# Shaping a minibinder against a Pseudoalteromonas antirestriction protein

Target, an antirestriction protein from Pseudoalteromonas: MISSELALVLNEEVEDVTARYISKDHLDTLRHLVDKWMRRLASSWTQWEFYSFNGGFFIAPTTQEYFDISISGNFFSQRVCRQTTGVIVCLYALVELMYQTQSERLLDLYESIIEFSKRTTIADTVRYAID

Starting binder, a 90-residue minibinder: SNMTVPELRKALAEAKAELPLTEVAQKKVQADYAAAGAELAKTGDPAAAQRHKDLFVRGRKLGVKINRLIMAQISIEIEIARKTGVPPNQ

Computed backbone of the complex, before any changes:
Amino acid sequence: MISSELALVLNEEVEDVTARYISKDHLDTLRHLVDKWMRRLASSWTQWEFYSFNGGFFIAPTTQEYFDISISGNFFSQRVCRQTTGVIVCLYALVELMYQTQSERLLDLYESIIEFSKRTTIADTVRYAID
Amino acid sequence: SNMTVPELRKALAEAKAELPLTEVAQKKVQADYAAAGAELAKTGDPAAAQRHKDLFVRGRKLGVKINRLIMAQISIEIEIARKTGVPPNQ
Repeated sequence: MISSELALVLNEEVEDVTARYISKDHLDTLRHLVDKWMRRLASSWTQWEFYSFNGGFFIAPTTQEYFDISISGNFFSQRVCRQTTGVIVCLYALVELMYQTQSERLLDLYESIIEFSKRTTIADTVRYAID
Repeated sequence: SNMTVPELRKALAEAKAELPLTEVAQKKVQADYAAAGAELAKTGDPAAAQRHKDLFVRGRKLGVKINRLIMAQISIEIEIARKTGVPPNQ
């Protein structure tokens, strides 16, 4: 794991954990958006698992340990682990959802994921990916 | 925020207008970067290598600007909604 702070969220716990940070409707839309962004950034389909941390959550792909992430707009091209992939894809999906909804709760979640990444070894990778 | 609603609306309109112009610039830099890279791979020309480097730096700067414009629009919309009591445009 990229941090000892992460806890895998069991399937039966997902609704309780996520409800702290996001509405059910926004979570449903987020699930669709992460699939879209996974295809755009990693050219992949995947299943997702949830990870919680202090102040938020993200989801990560399960089908491979590493993914090649390519973001042509900012010249990011790196092979990263599945949890780093999840952070990057979730941030892109959340920006799109925030842009559509202007939800303060979603902005709070987005910023929590950014702050989480800064206290891990993936801080520079995530920053370069989302710039 | 110490900005008035009219000031926020002006800033929002400016960010909305600037974003597509910056995205067009980014697409051009992407194309020029790819072309310089292909020329460099084919010829080894130091001029192509320098253009490739300069375009990389320029592309990164445009990416930062695009992200800042998007996040500014989100933050401004939230602040307008707070000050006016009207929900953000959905």

The site had two main parts. Binder helix 1 and the early part of helix 2 met the target's S72–F75 stretch and nearby Y128 and D131. Farther along, helix 2 lay against a largely helical target surface carrying M98, Y99, Q102, E104, L107 and Y110, with the binder's tail at its edge.

All structures and binding effects here were computed, and none was tested by experiment. Each round made substitutions in the binder's parent sequence, the best design up to that point.

## Helix 2 across the site

Round 1 combined F56→Y, Q73→K and I74→G, and predicted binding was far weaker. In the parent, F56 had rested on target F75, Q73 had hydrogen-bonded to target Y99, and I74 had covered target M98 and Y99. The variant could not be placed reliably. Glycine removes a hydrophobic side chain and tends to destabilize helices, but no single substitution could be blamed.

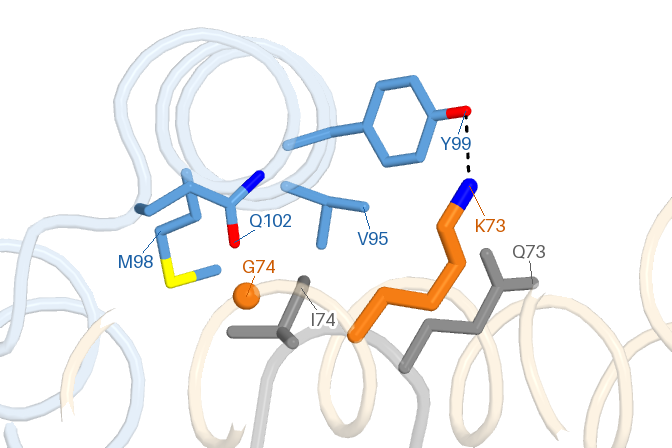
Binder I74→G and Q73→K near target M98 and Y99, with old side chains gray, new ones orange and target residues blue. The close-ups each come from a single predicted structure, whose polar contacts are dashed; a bond that most other predictions lack is treated as absent in the text.

In round 2, R60→K weakened predicted binding. Lysine kept arginine's hydrogen bonds to the backbone of target N74 and Y128, but lost the packing against them and the salt bridge to target D131. Binder Q90 also lost its hydrogen bond to the target T101 backbone. Arginine's broad, flat end probably supplied more than charge.

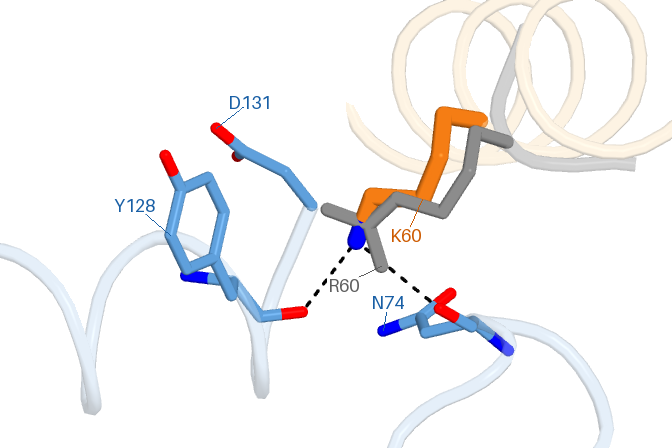
Binder R60→K beside target N74, Y128 and D131.

Round 3 paired R60→K with I70→R and was expected to hurt greatly. No dependable binding arrangement emerged. Since lysine alone had cost less, the added harm plausibly came from putting a long, charged side chain where binder I70 had touched the ring of target Y99.

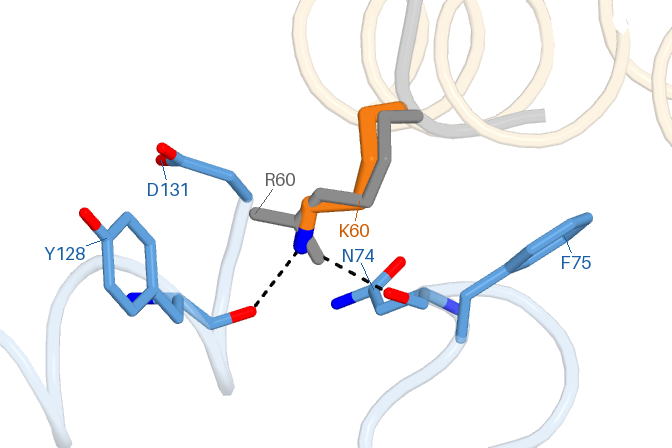
Binder R60→K with target N74, F75, Y128 and D131.

Q73→E, in round 4, left predicted binding about the same, and the parent sequence stayed. Glutamate is close to glutamine in shape, and it preserved both the hydrogen bond and the packing with target Y99. The bond from binder Q90 to target T101 again disappeared.

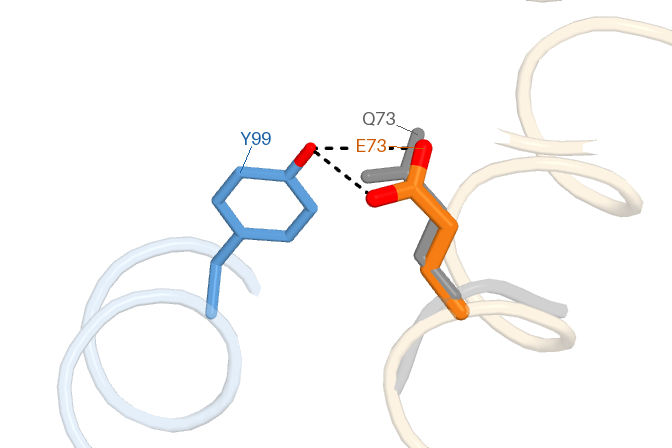
Binder Q73→E next to target Y99.

Round 5 introduced M71→I and E77→R, giving weaker predicted binding. Isoleucine retained methionine's contact with target Y110 but not M98, while arginine still met target Q102. Binder I70 and Q73 both came away from target Y99. These losses apparently outweighed new contacts from binder Q30 to target F75 and from binder N67 to the target I130 backbone.

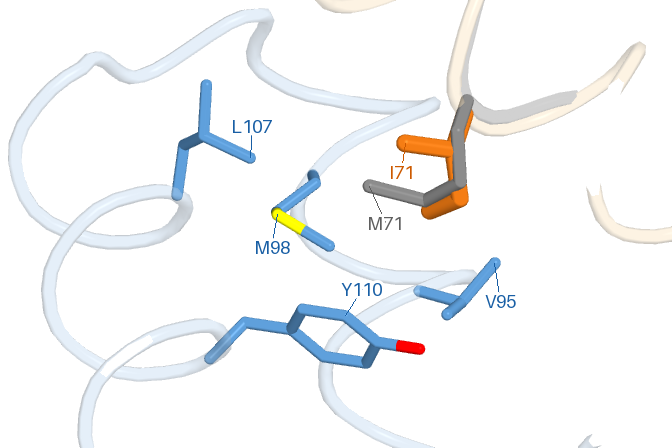
Binder M71→I among target V95, M98, L107 and Y110.

## The surface around target L107

With I78→V in round 6, predicted binding became far weaker. Binder I78 had nestled against target Q102, E104 and L107. Valine is one carbon smaller and may have filled that space poorly, although the modelled complex was too uncertain to show this.

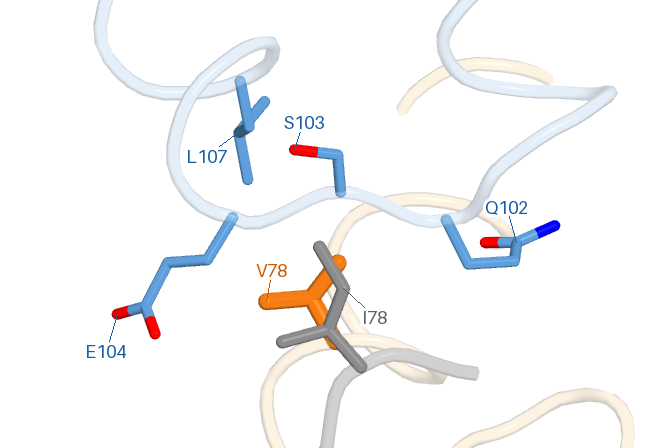
Binder I78→V facing target Q102, S103, E104 and L107.

Round 7 tried M71→Y, which was expected to hurt severely. Flexible methionine had fitted against target M98 and Y110, whereas the tyrosine variant found no convincing placement. A rigid ring with a polar tip may have been hard to accommodate on this mostly hydrophobic patch.

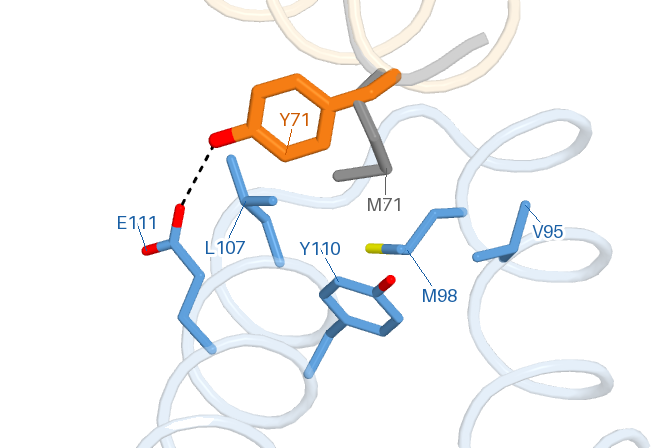
Binder M71→Y among target V95, M98, L107 and Y110.

Round 8 made I78→L and N89→Q, and predicted binding fell sharply. Binder N89 had only grazed target Q100 and Q102, so the more closely engaged I78 was the likelier source of the loss. Leucine matches isoleucine in size but branches differently. With paired substitutions and no trustworthy structure, that explanation remained tentative.

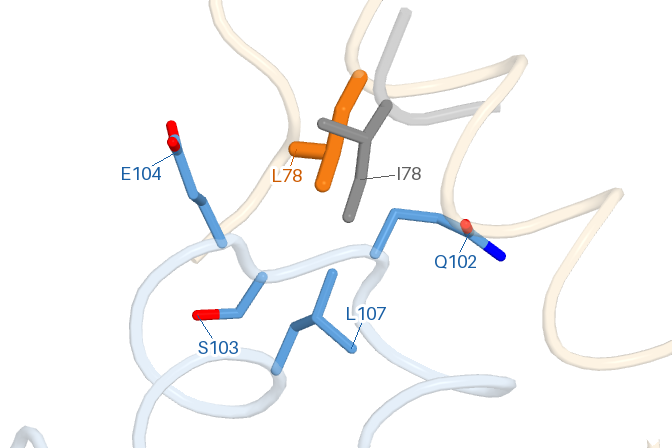
Binder I78→L near target Q102, S103, E104 and L107.

## Target N74 and F75

In round 9, R60→Y made predicted binding much weaker, leaving the binder's position unresolved. Tyrosine has neither the charge that had paired with target D131 nor the multiple donors that had reached the backbone of target N74 and Y128, which probably accounted for the loss.

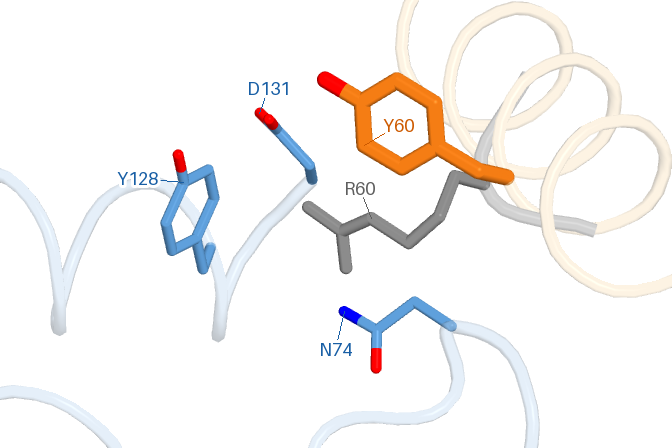
Binder R60→Y, laid onto the parent's pose, beside target N74, Y128 and D131.

Y33→W, in round 10, was expected to hurt badly. On binder helix 1, Y33 had leaned against target F75. The variant yielded no reliable contacts to compare, but tryptophan's larger ring system may have crowded either the target or the binder's own helices.

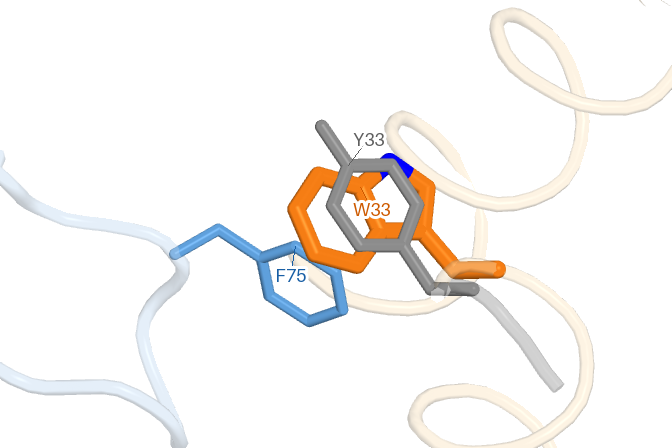
Binder Y33→W next to target F75.

## Along target Q102, Y99 and D131

Round 11 tried E77→N, and predicted binding was stronger. Both side chains lay against target Q102 from helix 2, and the bond from binder Q90 to target T101 was lost, so the contacts did not explain the gain. This variant became the parent sequence.

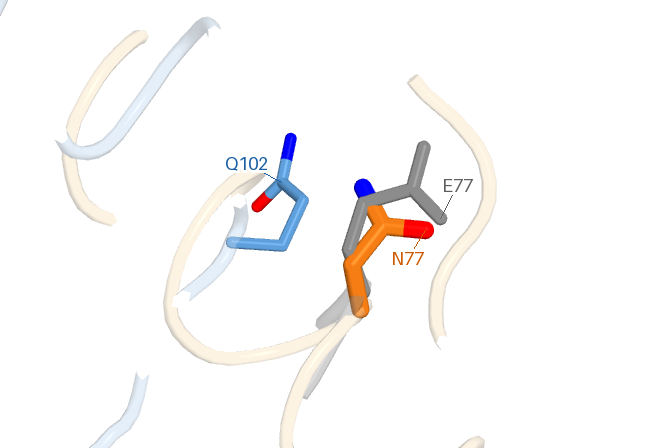
Binder E77→N beside target Q102.

Round 12 combined V64→A with Q73→E and was expected to help. Alanine still touched target D131, and glutamate kept the hydrogen bond and packing with target Y99, leaving no evident cause. Q73→E had been neutral alone, which hinted at a role for alanine, though that test had used a different parent. Both substitutions were carried forward.

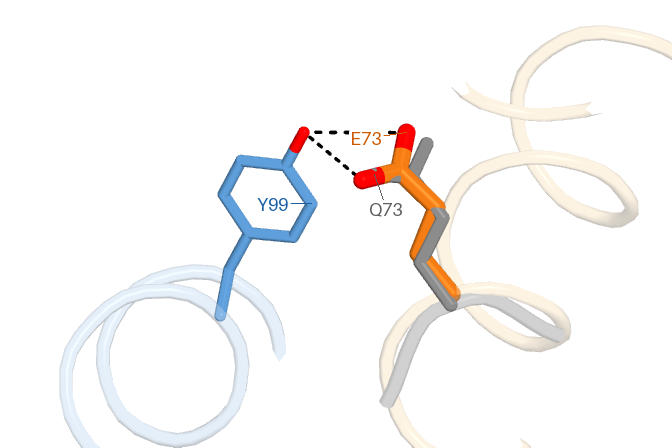
Binder Q73→E alongside target Y99.

Q26→N, N67→H and I70→V together strengthened predicted binding in round 13. Binder N26 kept the hydrogen bond to the target G73 backbone but gave up the packing there. Histidine, like the asparagine it replaced, only brushed target Y110, I130 and D131, and valine maintained contact with target Y99. Binder Q30 gained packing against target S72. No substitution could be credited separately, and all three entered the parent sequence.

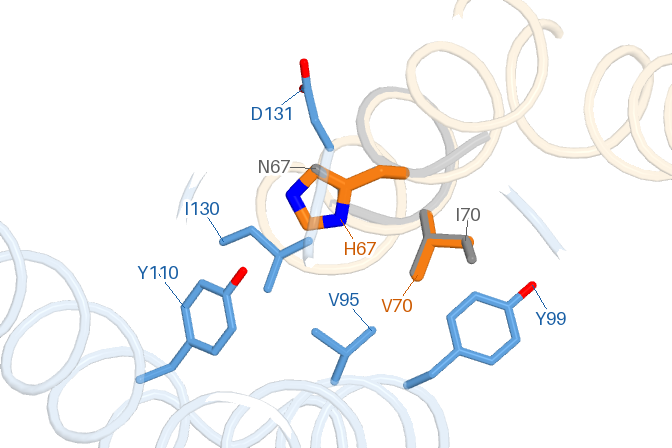
Binder I70→V and N67→H with target V95, Y99, Y110, I130 and D131.

## The contacts at target Y128 and Y110

Round 14 brought F56→L, R60→N and I78→D, with far weaker predicted binding. The substitutions removed a ring from beside target F75, shortened the side chain reaching target N74 and Y128, and put an acid near target E104 and hydrophobic L107. Any could have contributed, and no credible complex was obtained.

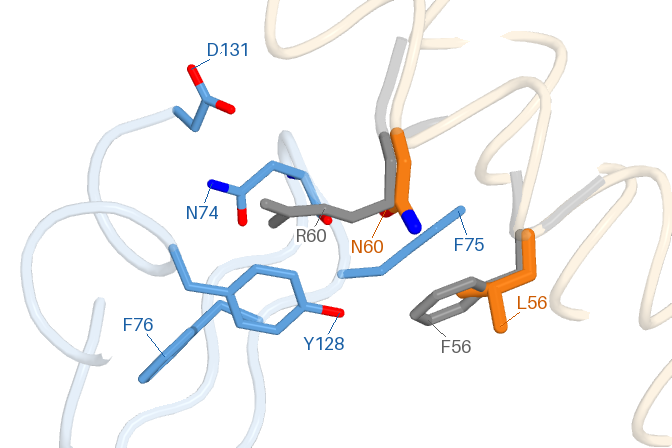
Binder R60→N and F56→L, laid onto the parent's pose, near target N74, F75 and Y128.

In round 15, R60→Q was expected to hurt. The parent's arginine no longer formed a salt bridge with target D131, but still packed against target N74 and Y128 and bonded to their backbone. Glutamine, probably too short, merely skimmed target N74 and F75. Binder V29 also lost contact with target F75, although binder H67 gained a hydrogen bond to the target I130 backbone.

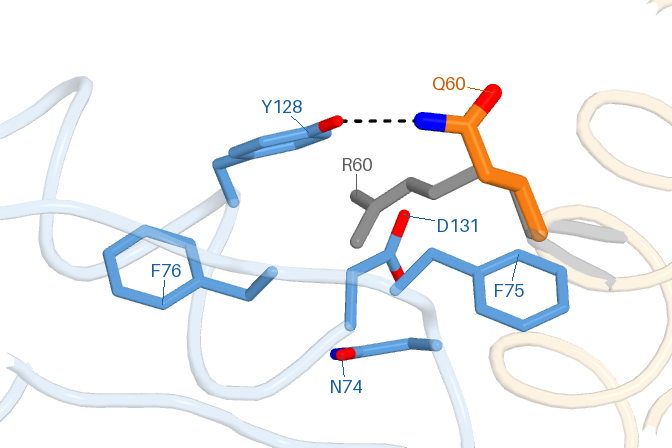
Binder R60→Q among target N74, F75, F76, Y128 and D131.

M71→F gave weaker predicted binding in round 16. Phenylalanine kept the contacts with target M98 and Y110 and added V95 and L107, while binder H67 bonded to the target I130 backbone. The contacts therefore did not explain the decline. Taken with the tyrosine result, it suggested that a flexible chain suited this patch better than a ring.

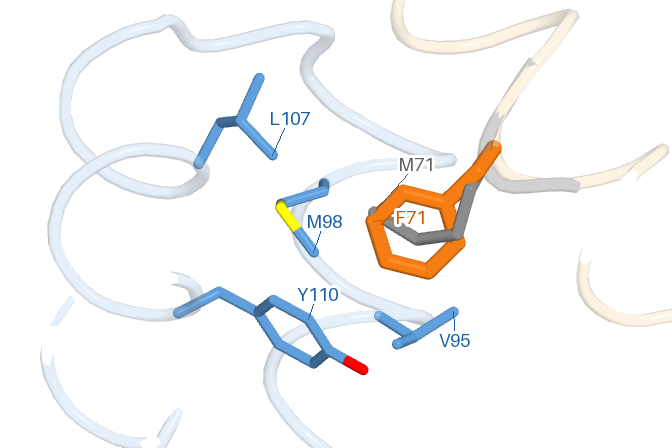
Binder M71→F facing target V95, M98, L107 and Y110.

## The cluster around target F75

Round 17 tested F56→Y alone, and predicted binding weakened. Both rings sat against target F75, so the contacts offered no clear reason. The added hydroxyl may have been costly to bury without a hydrogen-bond partner.

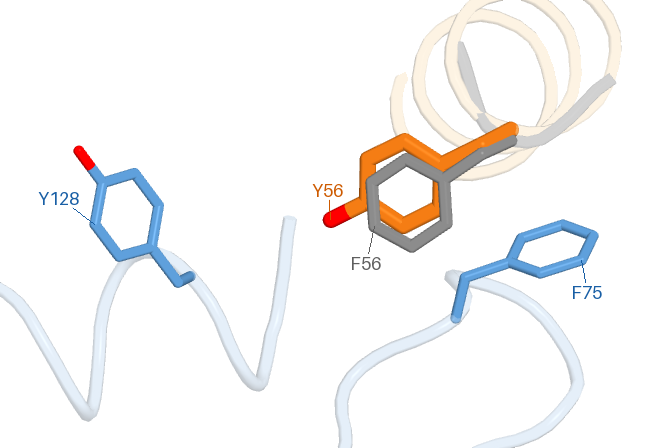
Binder F56→Y beside target F75 and Y128.

Round 18 joined Q30→I, Y33→D and F56→L, a set expected to hurt greatly. All three original residues had touched target F75, with Q30 also meeting target S72. The variant's placement was uncertain. Removing two aromatic rings and adding a charge plausibly disrupted the cluster.

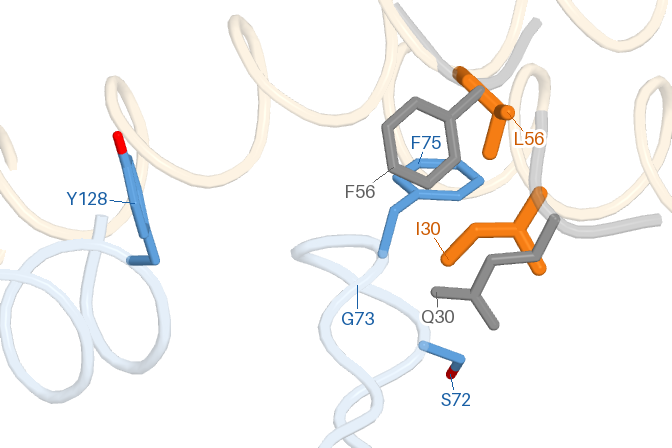
Binder Q30→I and F56→L near target S72, G73, F75 and Y128.

In round 19, V29→L and L55→I left predicted binding essentially unchanged, and neither was kept. Binder position 29 went from packing against target F75 to glancing contact, while position 55 stayed at its fringe. The cluster's edge seemed to tolerate these similar hydrophobic residues.

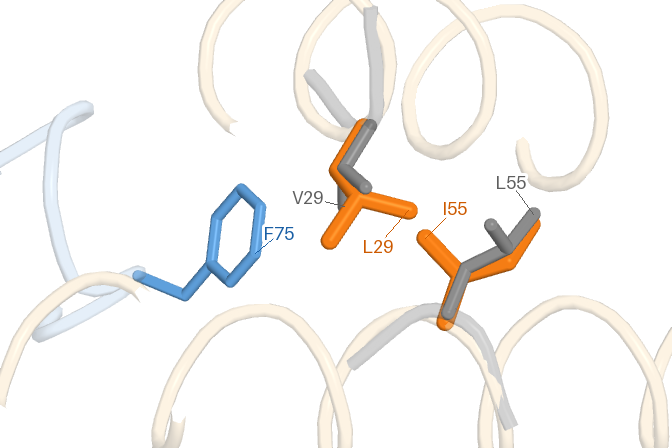
Binder V29→L and L55→I around target F75.

## The whole interface

The best design came from round 13 and carried Q26→N, V64→A, N67→H, I70→V, Q73→E and E77→N. Its predicted binding was far stronger than that of the starting binder, and its interface was modelled with confidence.

Final binder: SNMTVPELRKALAEAKAELPLTEVANKKVQADYAAAGAELAKTGDPAAAQRHKDLFVRGRKLGAKIHRLVMAEISINIEIARKTGVPPNQ

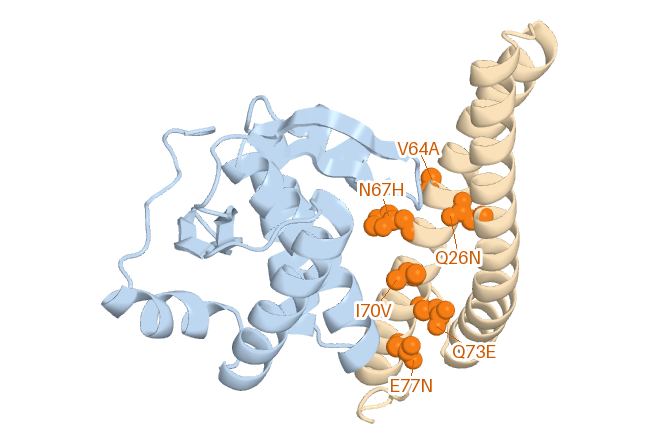
The final complex, with the target pale blue, the binder pale orange and side chains that differ from the start as orange spheres.

At one end of the site, the predictions favored surrounding target F75 with binder V29, Q30, Y33 and F56, with tyrosine preferred to tryptophan at 33 and phenylalanine to tyrosine at 56. Beside them, arginine at binder position 60 combined packing with backbone hydrogen bonds to target N74 and Y128, and lysine, glutamine and tyrosine all fell short.

At the other end, they favored hydrophobic, nonaromatic binder side chains: flexible M71 against target M98 and Y110, I74 against target M98 and Y99, and I78 against target Q102, E104 and L107. The evidence for I74 was less direct, because it was changed only in combination.

Gains came around these anchors, from neutral asparagine at binder position 77 and from combinations that included smaller residues at 26, 64 and 70. Either glutamine or glutamate at 73 supplied the hydrogen bond to target Y99. Overall, the predictions favored adjusting such flanking positions while avoiding rings at 71, a smaller or differently branched side chain at 78, and probably arginine at 70.